Recognition of the NrdR ATP-cone domain by a nanobody

A leucine on a helix, its hydrocarbon side chain set among acidic neighbors, marked the site studied here. The target was the ATP-cone domain of the transcriptional repressor NrdR from Gloeobacter violaceus, and the binder was a nanobody (VHH) of 124 residues. All structures were computed rather than measured, so every effect on binding is a prediction.

Target sequence: TVVIKRNGRREAFDRSKVLRGVMIACEKTDVPAELIEQLVDDLQAELQQRSSREVTSAEIGEMVLALLKPLNEVAYVRFASVYRKFKGVAD

Starting nanobody: EVQLVESGGGLVQPGGSLRLSCAASGFTFKFYHMGWFRQAPGQEREFVALIRVLRDRADYSDSAKGRFTISRDNAKNTVYLQMNSLKPEDTGVYFCAARSVRRTGFSPSEFAYWGQGTQVTVSS

Here is the predicted structure of the unmutated complex.
């Protein structure tokens, strides 16, 4: 799966990068580590089921936010903050 | 203390509908997969449905598919089972159960917490 950055740059989907971002967002929250792993696995499975092998970084961010919101509002807000920085600086 | 309290059971005619509820307390409800089992007299508890922690992921037994819908409301710590097109074979005691996210099976032994059950009787 290829990720299309805001600046048009293309790179391969990096599960570890997404996982680190979610782990940071969930730091010192009550979210079990197993759910963090499951969240990222569900995201990756969703991407693999798409007819297109391309996804925007914005779409990935929104997918993560939708999964985090019911789990923990603090983690959701933290990821939204990291997500905006990710989009704004390096995309 | 963990509690799971089922309600909504009763007597209904074949083809009818019932909605079961299970109110949970004493644990972090939103971090548990929630399920329903049923048990007819002289039978073992059988799996009916599971709703996972992450939204829109539900599993059903073959007998429940297409007729039953499991849902959850984390704000109310409640899991539901909407049962439609009920048949006499659906008669039994229905139990709410909670499974840790660390477990992956559908057998009763995978579930840590259990309610006392609510009777569902489908009879003319």

Numbering runs sequentially along each chain and follows no antibody scheme. In the starting model that leucine, target L35, was touched by binder F31 in CDR1, V53 in CDR2 and V101 in CDR3. Binder L54 lay against target Q38, L39 and L71, while binder K30 and R102 made polar contacts. Each mutant was built from, and compared with, the best design so far, called the incumbent.

1. Within the binder, the F31I mutation greatly decreased predicted affinity. The CDR1 phenylalanine had rested against target loop residues D30, V31 and P32 and the helical L35. With isoleucine, the nanobody could not be placed reliably. A shorter, branched side chain probably could not cover the surface spanned by the flat ring, despite being hydrophobic.

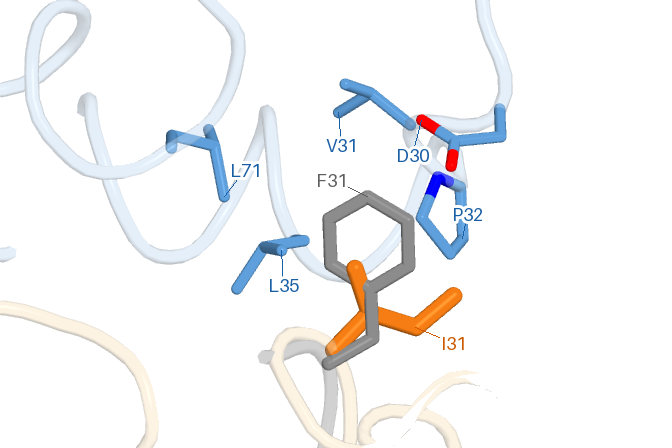
Binder mutation F31I is shown with the old side chain in gray, the new one in orange, and target D30, V31, P32, L35 and L71 in blue. Throughout, dashed lines are the polar contacts of just the one model drawn; the text goes by what most predictions agree on, which may be fewer bonds.

2. The binding prediction for F31H/R102I was a large loss. A smaller, more polar ring replaced the phenylalanine beside the target loop, and CDR3 gave up the arginine that had formed a salt bridge with target E34. No dependable binding mode emerged, and the damage could not be apportioned between the mutations.

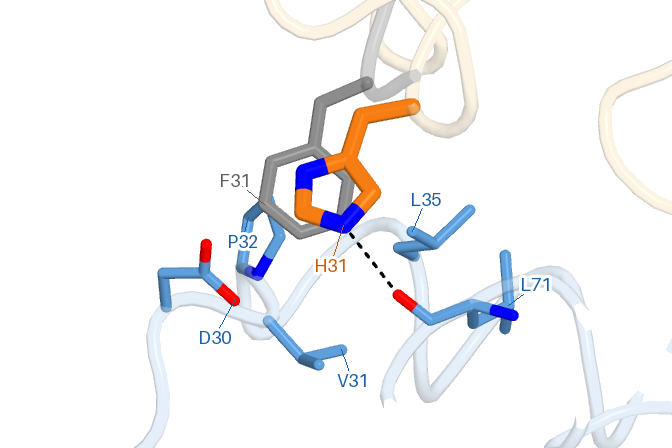
Binder mutation F31H is shown beside target D30, V31, P32, L35 and L71.

3. For the binder carrying F31Q, modelled association was strongly disfavored relative to the incumbent. The geometry of the complex was again uncertain. Glutamine offers reach and hydrogen bonding, but its flexible, polar side chain was presumably a poor substitute for a ring against target V31, P32 and L35.

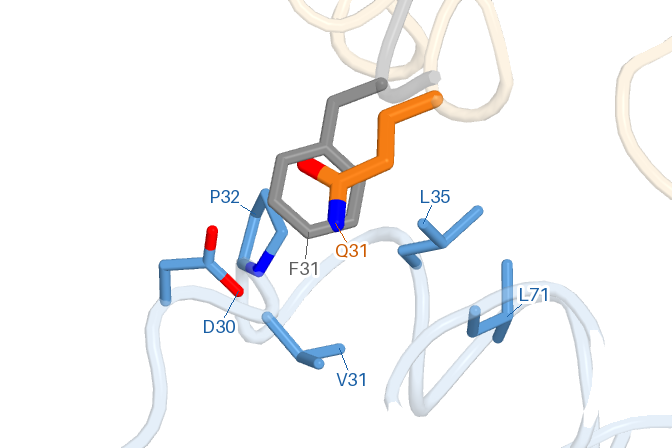
Binder mutation F31Q is shown with target D30, V31, P32, L35 and L71.

4. The F31Y mutant was predicted to bind more strongly than the incumbent. Tyrosine kept the phenylalanine's contacts, reached target L71, and formed hydrogen bonds with target D30 and N72. It seemed to suit a nonpolar patch with a polar rim, the ring covering the patch and the hydroxyl engaging the rim. F31Y was carried forward.

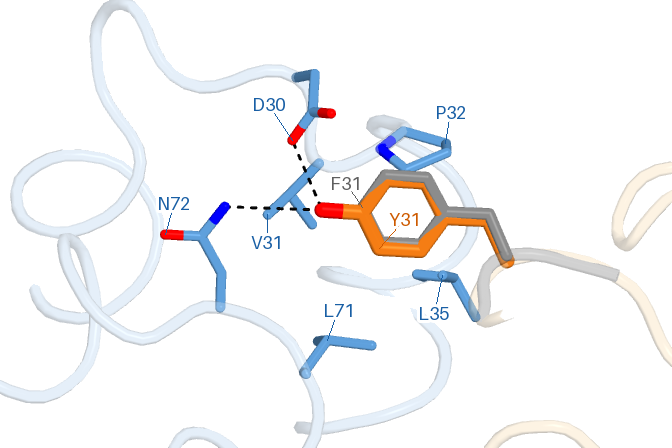
Binder mutation F31Y is shown among target D30, V31, P32, L35, L71 and N72.

5. The L54I mutation in CDR2 increased the binder's predicted affinity. Isoleucine retained leucine's contacts with target Q38, L39 and L71 and added L35 and D42. Elsewhere, binder H33 gained a hydrogen bond to target Q38, binder R55 a salt bridge to target D42, and binder V101 a contact with target P32. Moving the branch point nearer the backbone may have seated the loops better against the helix. L54I was retained.

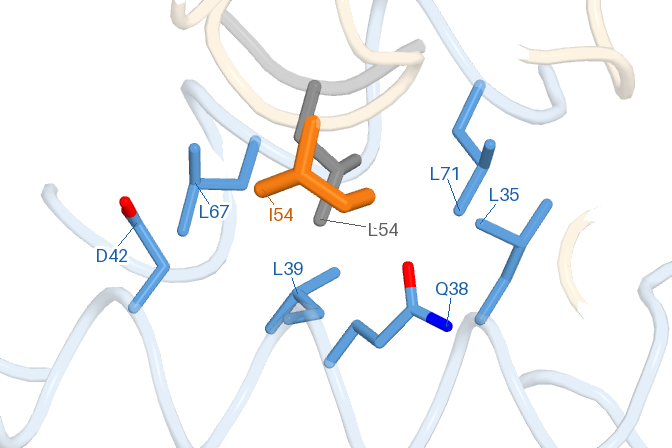
Binder mutation L54I is shown against target L35, Q38, L39, D42, L67 and L71.

6. The computed result for R102K/F106Y, both in CDR3, was a gain in binding. Lysine still lay against target E34 but lacked arginine's salt bridge, and binder V101 lost its contact with target P32. Neither aromatic residue at position 106 engaged the target consistently. The contacts did not explain the gain, and neither mutation could be credited alone. Both joined F31Y and L54I in the incumbent.

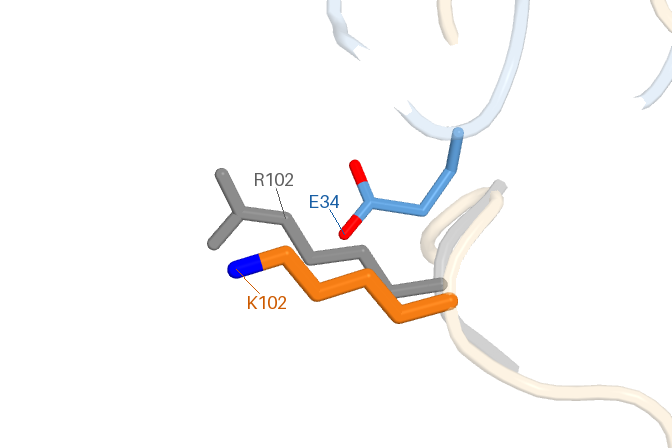
Binder mutation R102K is shown next to target E34.

7. With the reversion I54L, predicted association was disfavored relative to the incumbent. There, isoleucine touched target L35, Q38, L39 and D42. Leucine gave up L35 and D42 in exchange for L71, and the salt bridge from binder R55 to target D42 disappeared. This supported the idea that the shape of residue 54 helped to position its neighbor.

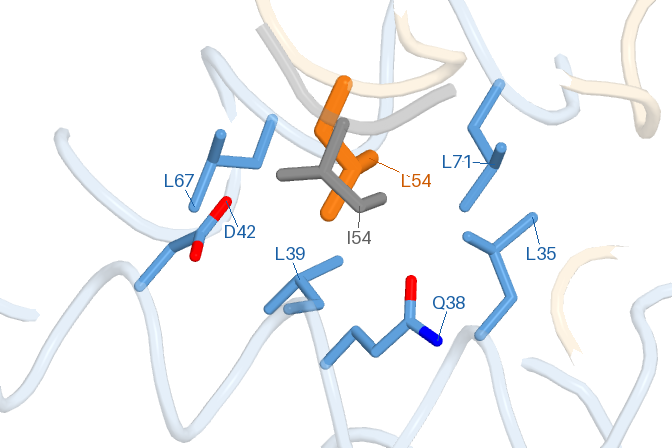
Binder mutation I54L is shown with target L35, Q38, L39, D42, L67 and L71.

8. In the model, the V101F mutant seemed to bind far less strongly than the incumbent. This CDR3 position kept its backbone hydrogen bond to target Q38, but its side chain left target L35 for P32 and E34. The ring was probably too large for the space that valine occupied beside the leucine.

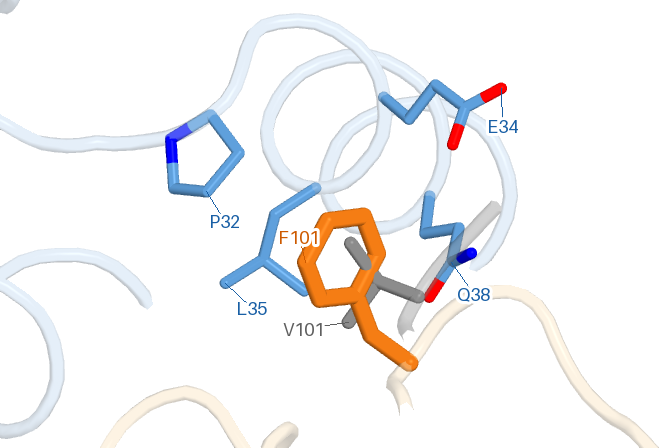
Binder mutation V101F is shown near target P32, E34, L35 and Q38.

9. Together, the I54L/R55G mutations sharply decreased predicted affinity. Leucine touched only target L71, and glycine lost the arginine's contact with target L67 and salt bridge to D42. Binder D56 now lay near target D42, bringing negative charges together, and binder V101 lost its backbone hydrogen bond to target Q38. The loss exceeded that of I54L alone, suggesting an added cost of removing the arginine.

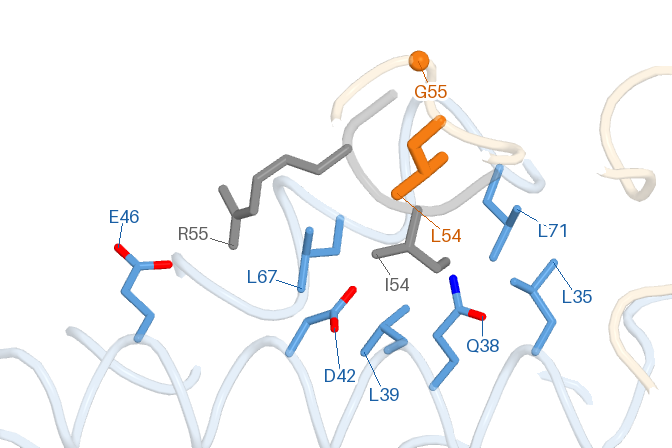
Binder mutations I54L/R55G are shown with target L35, Q38, L39, D42, E46, L67 and L71.

10. The binding prediction for K30Q was a loss. The CDR1 lysine had donated a hydrogen bond to the backbone of target L71, whereas glutamine only grazed target L35, P70 and L71. Although an amide can also donate hydrogen bonds, the shorter, neutral side chain was apparently less suited to this backbone partner.

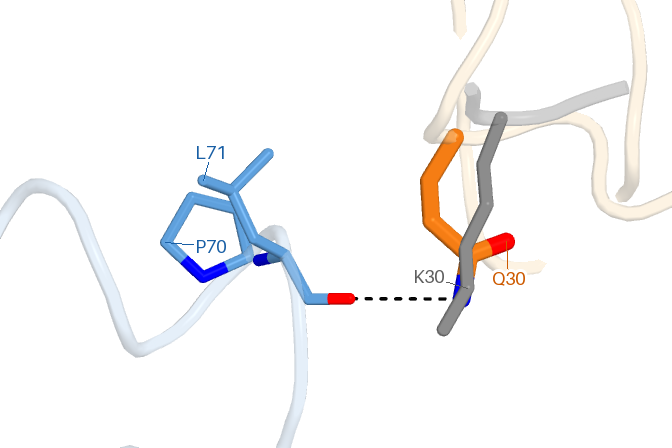
Binder mutation K30Q is shown beside target P70 and L71.

11. For the binder carrying I54N/R55Y, computed association was heavily disfavored. A polar amide replaced the hydrocarbon against target L35 and L39, and a neutral ring replaced the cation paired with target D42. Either change could have been harmful, but the model gave no trustworthy arrangement in which to examine them.

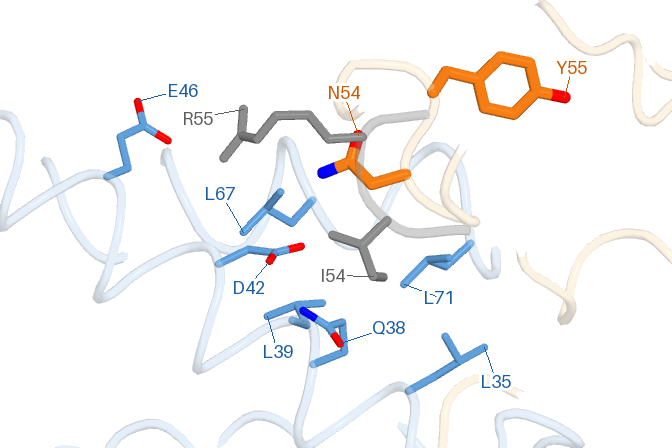
Binder mutations I54N/R55Y are shown near target L35, Q38, L39, D42, E46, L67 and L71.

12. The I54L/K102R mutant was expected to bind much less strongly than the incumbent. Leucine again lost target L35 and D42 while touching L71, and arginine restored the salt bridge to target E34. That ion pair evidently did not compensate, although the contacts left unclear why this mutant fared worse than I54L alone.

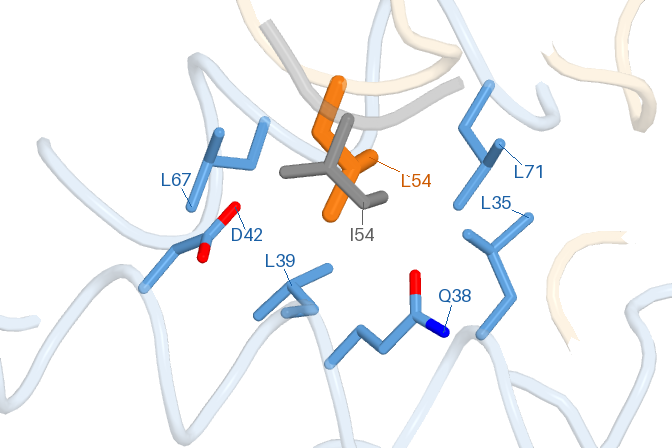
Binder mutation I54L is shown against target L35, Q38, L39, D42, L67 and L71.

13. Within CDR1, the K30M mutation greatly lowered predicted affinity. Methionine settled against target P70 and L71, but its side chain could not donate lysine's hydrogen bond, and binder Y31 also lost contact with target L71. Taken with K30Q, this suggested that the charged amino group mattered as well as the length of the chain.

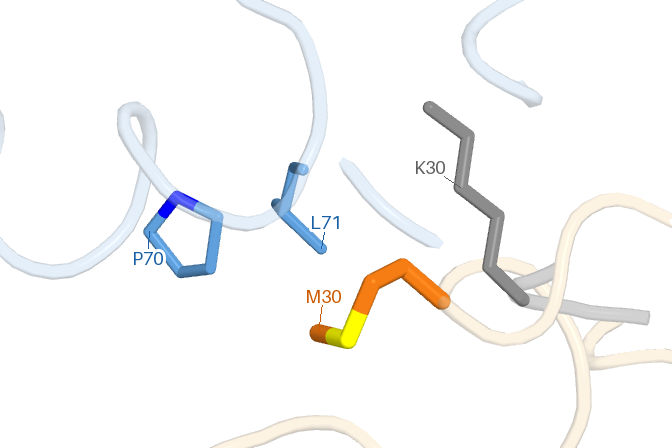
Binder mutation K30M is shown with target P70 and L71.

14. The computed result for V53M was a large loss of binding. The CDR2 valine had sat against target L35, and with methionine no reliable complex was obtained. A longer side chain may have crowded the leucine, much as a larger one seemed to at binder position 101.

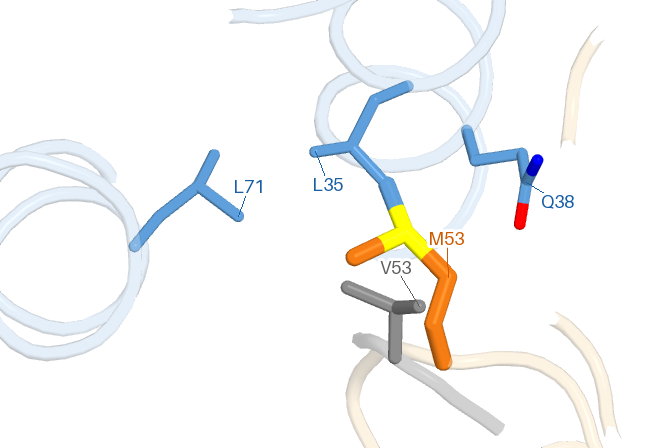
Binder mutation V53M is shown near target L35, Q38 and L71.

15. For the R55H mutant, predicted association was strongly disfavored relative to the incumbent. Histidine, shorter and mostly uncharged at neutral pH, kept neither the salt bridge to target D42 nor the contact with L67. Binder I54 also came away from target L35, Q38 and D42. Positions 54 and 55 thus appeared to support each other, since changing either could disturb the other's contacts.

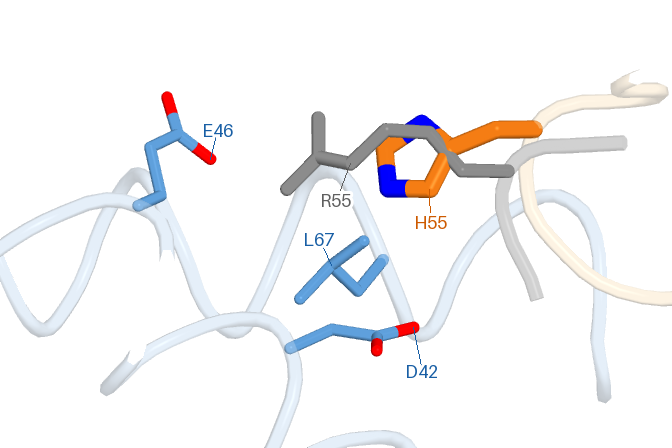
Binder mutation R55H is shown beside target D42, E46 and L67.

16. The I54K/R57K mutant was predicted to bind far more weakly than the incumbent. In CDR2, I54 had lain against the target helix and R57 had formed a salt bridge with target D42. The mutant could not be positioned with any certainty. Placing a charge against target L35 and L39 was plausibly the harsher change, but neither mutation was tested alone.

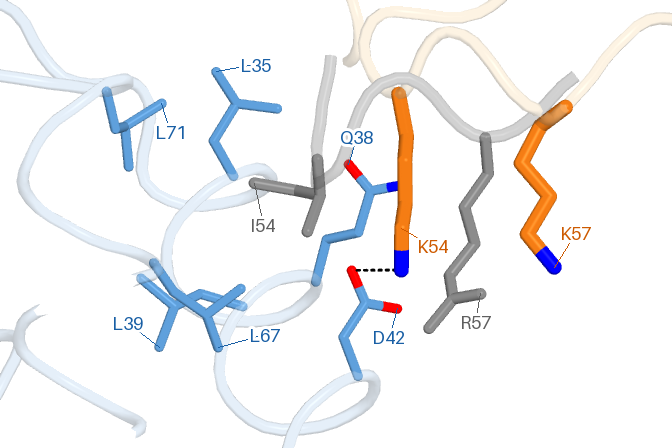
Binder mutations I54K/R57K are shown with target L35, Q38, L39, D42, L67 and L71.

17. The R57T/K102R mutations decreased the binder's modelled affinity. Threonine made no lasting contact in place of the salt bridge to target D42, while arginine at 102 regained the bridge to target E34. The exchange hinted that D42 was the more valuable acidic partner, though the effects were not separated.

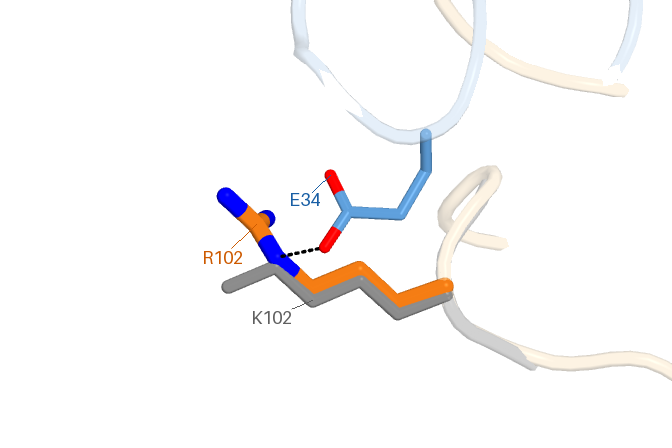
Binder mutation K102R is shown beside target E34.

18. The binding prediction for H33N/K102R was essentially no change. Asparagine in CDR1 lost histidine's hydrogen bond to target Q38, and arginine touched target E34 as lysine had, this time without a salt bridge. The hydrogen bond may have been dispensable, unless the mutations offset each other. The incumbent was kept.

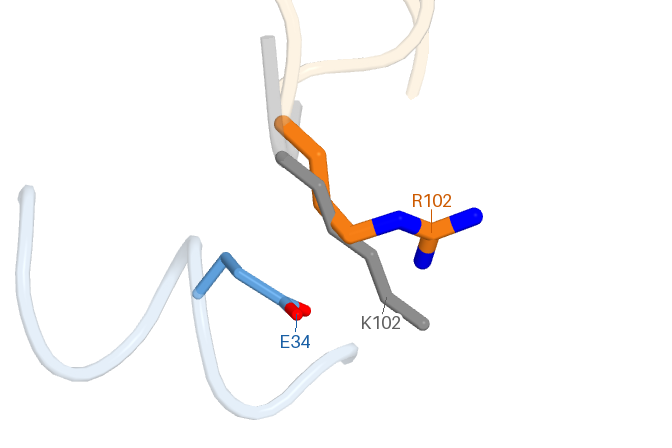
Binder mutation K102R is shown with target E34.

The best design overall was mutant 6, carrying F31Y/L54I/R102K/F106Y. It was predicted to bind far better than the starting nanobody, and its interface was modelled with moderate confidence.

Final nanobody: EVQLVESGGGLVQPGGSLRLSCAASGFTFKYYHMGWFRQAPGQEREFVALIRVIRDRADYSDSAKGRFTISRDNAKNTVYLQMNSLKPEDTGVYFCAARSVKRTGYSPSEFAYWGQGTQVTVSS

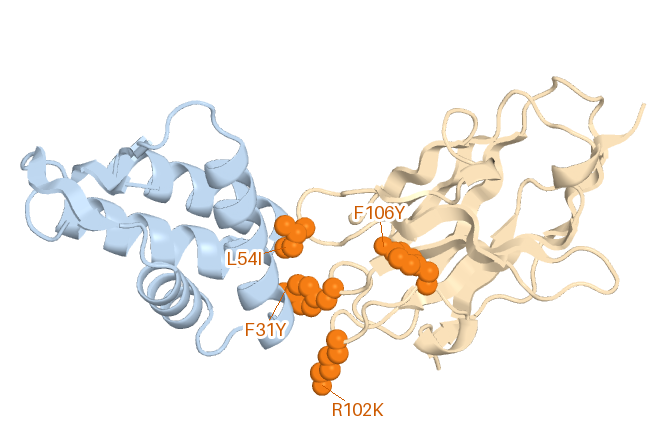
The final complex is shown with the target in pale blue, the binder in pale orange, and the side chains of F31Y/L54I/R102K/F106Y as orange spheres.

The predictions favored a binder that fitted closely around target L35 and satisfied the polar groups nearby. In CDR1 this meant tyrosine at 31, to cover the target loop and hydrogen-bond to its D30 and N72, and lysine at 30, to reach the backbone of target L71. Against the helix it meant compact, beta-branched side chains: valine at binder positions 53 and 101 and isoleucine at 54. Target D42 was best met by arginine at binder position 55 and, less certainly, at 57. The case for binder H33 was weaker, and K102 and Y106 were supported only as a pair.

The changes to avoid, by the same predictions, were nonaromatic residues at binder position 31, extra bulk at 53 or 101, leucine and probably polar residues at 54, and loss of the positive charge at 30 or 55. A salt bridge to target E34 did not appear to repay contacts surrendered around target L35 and D42.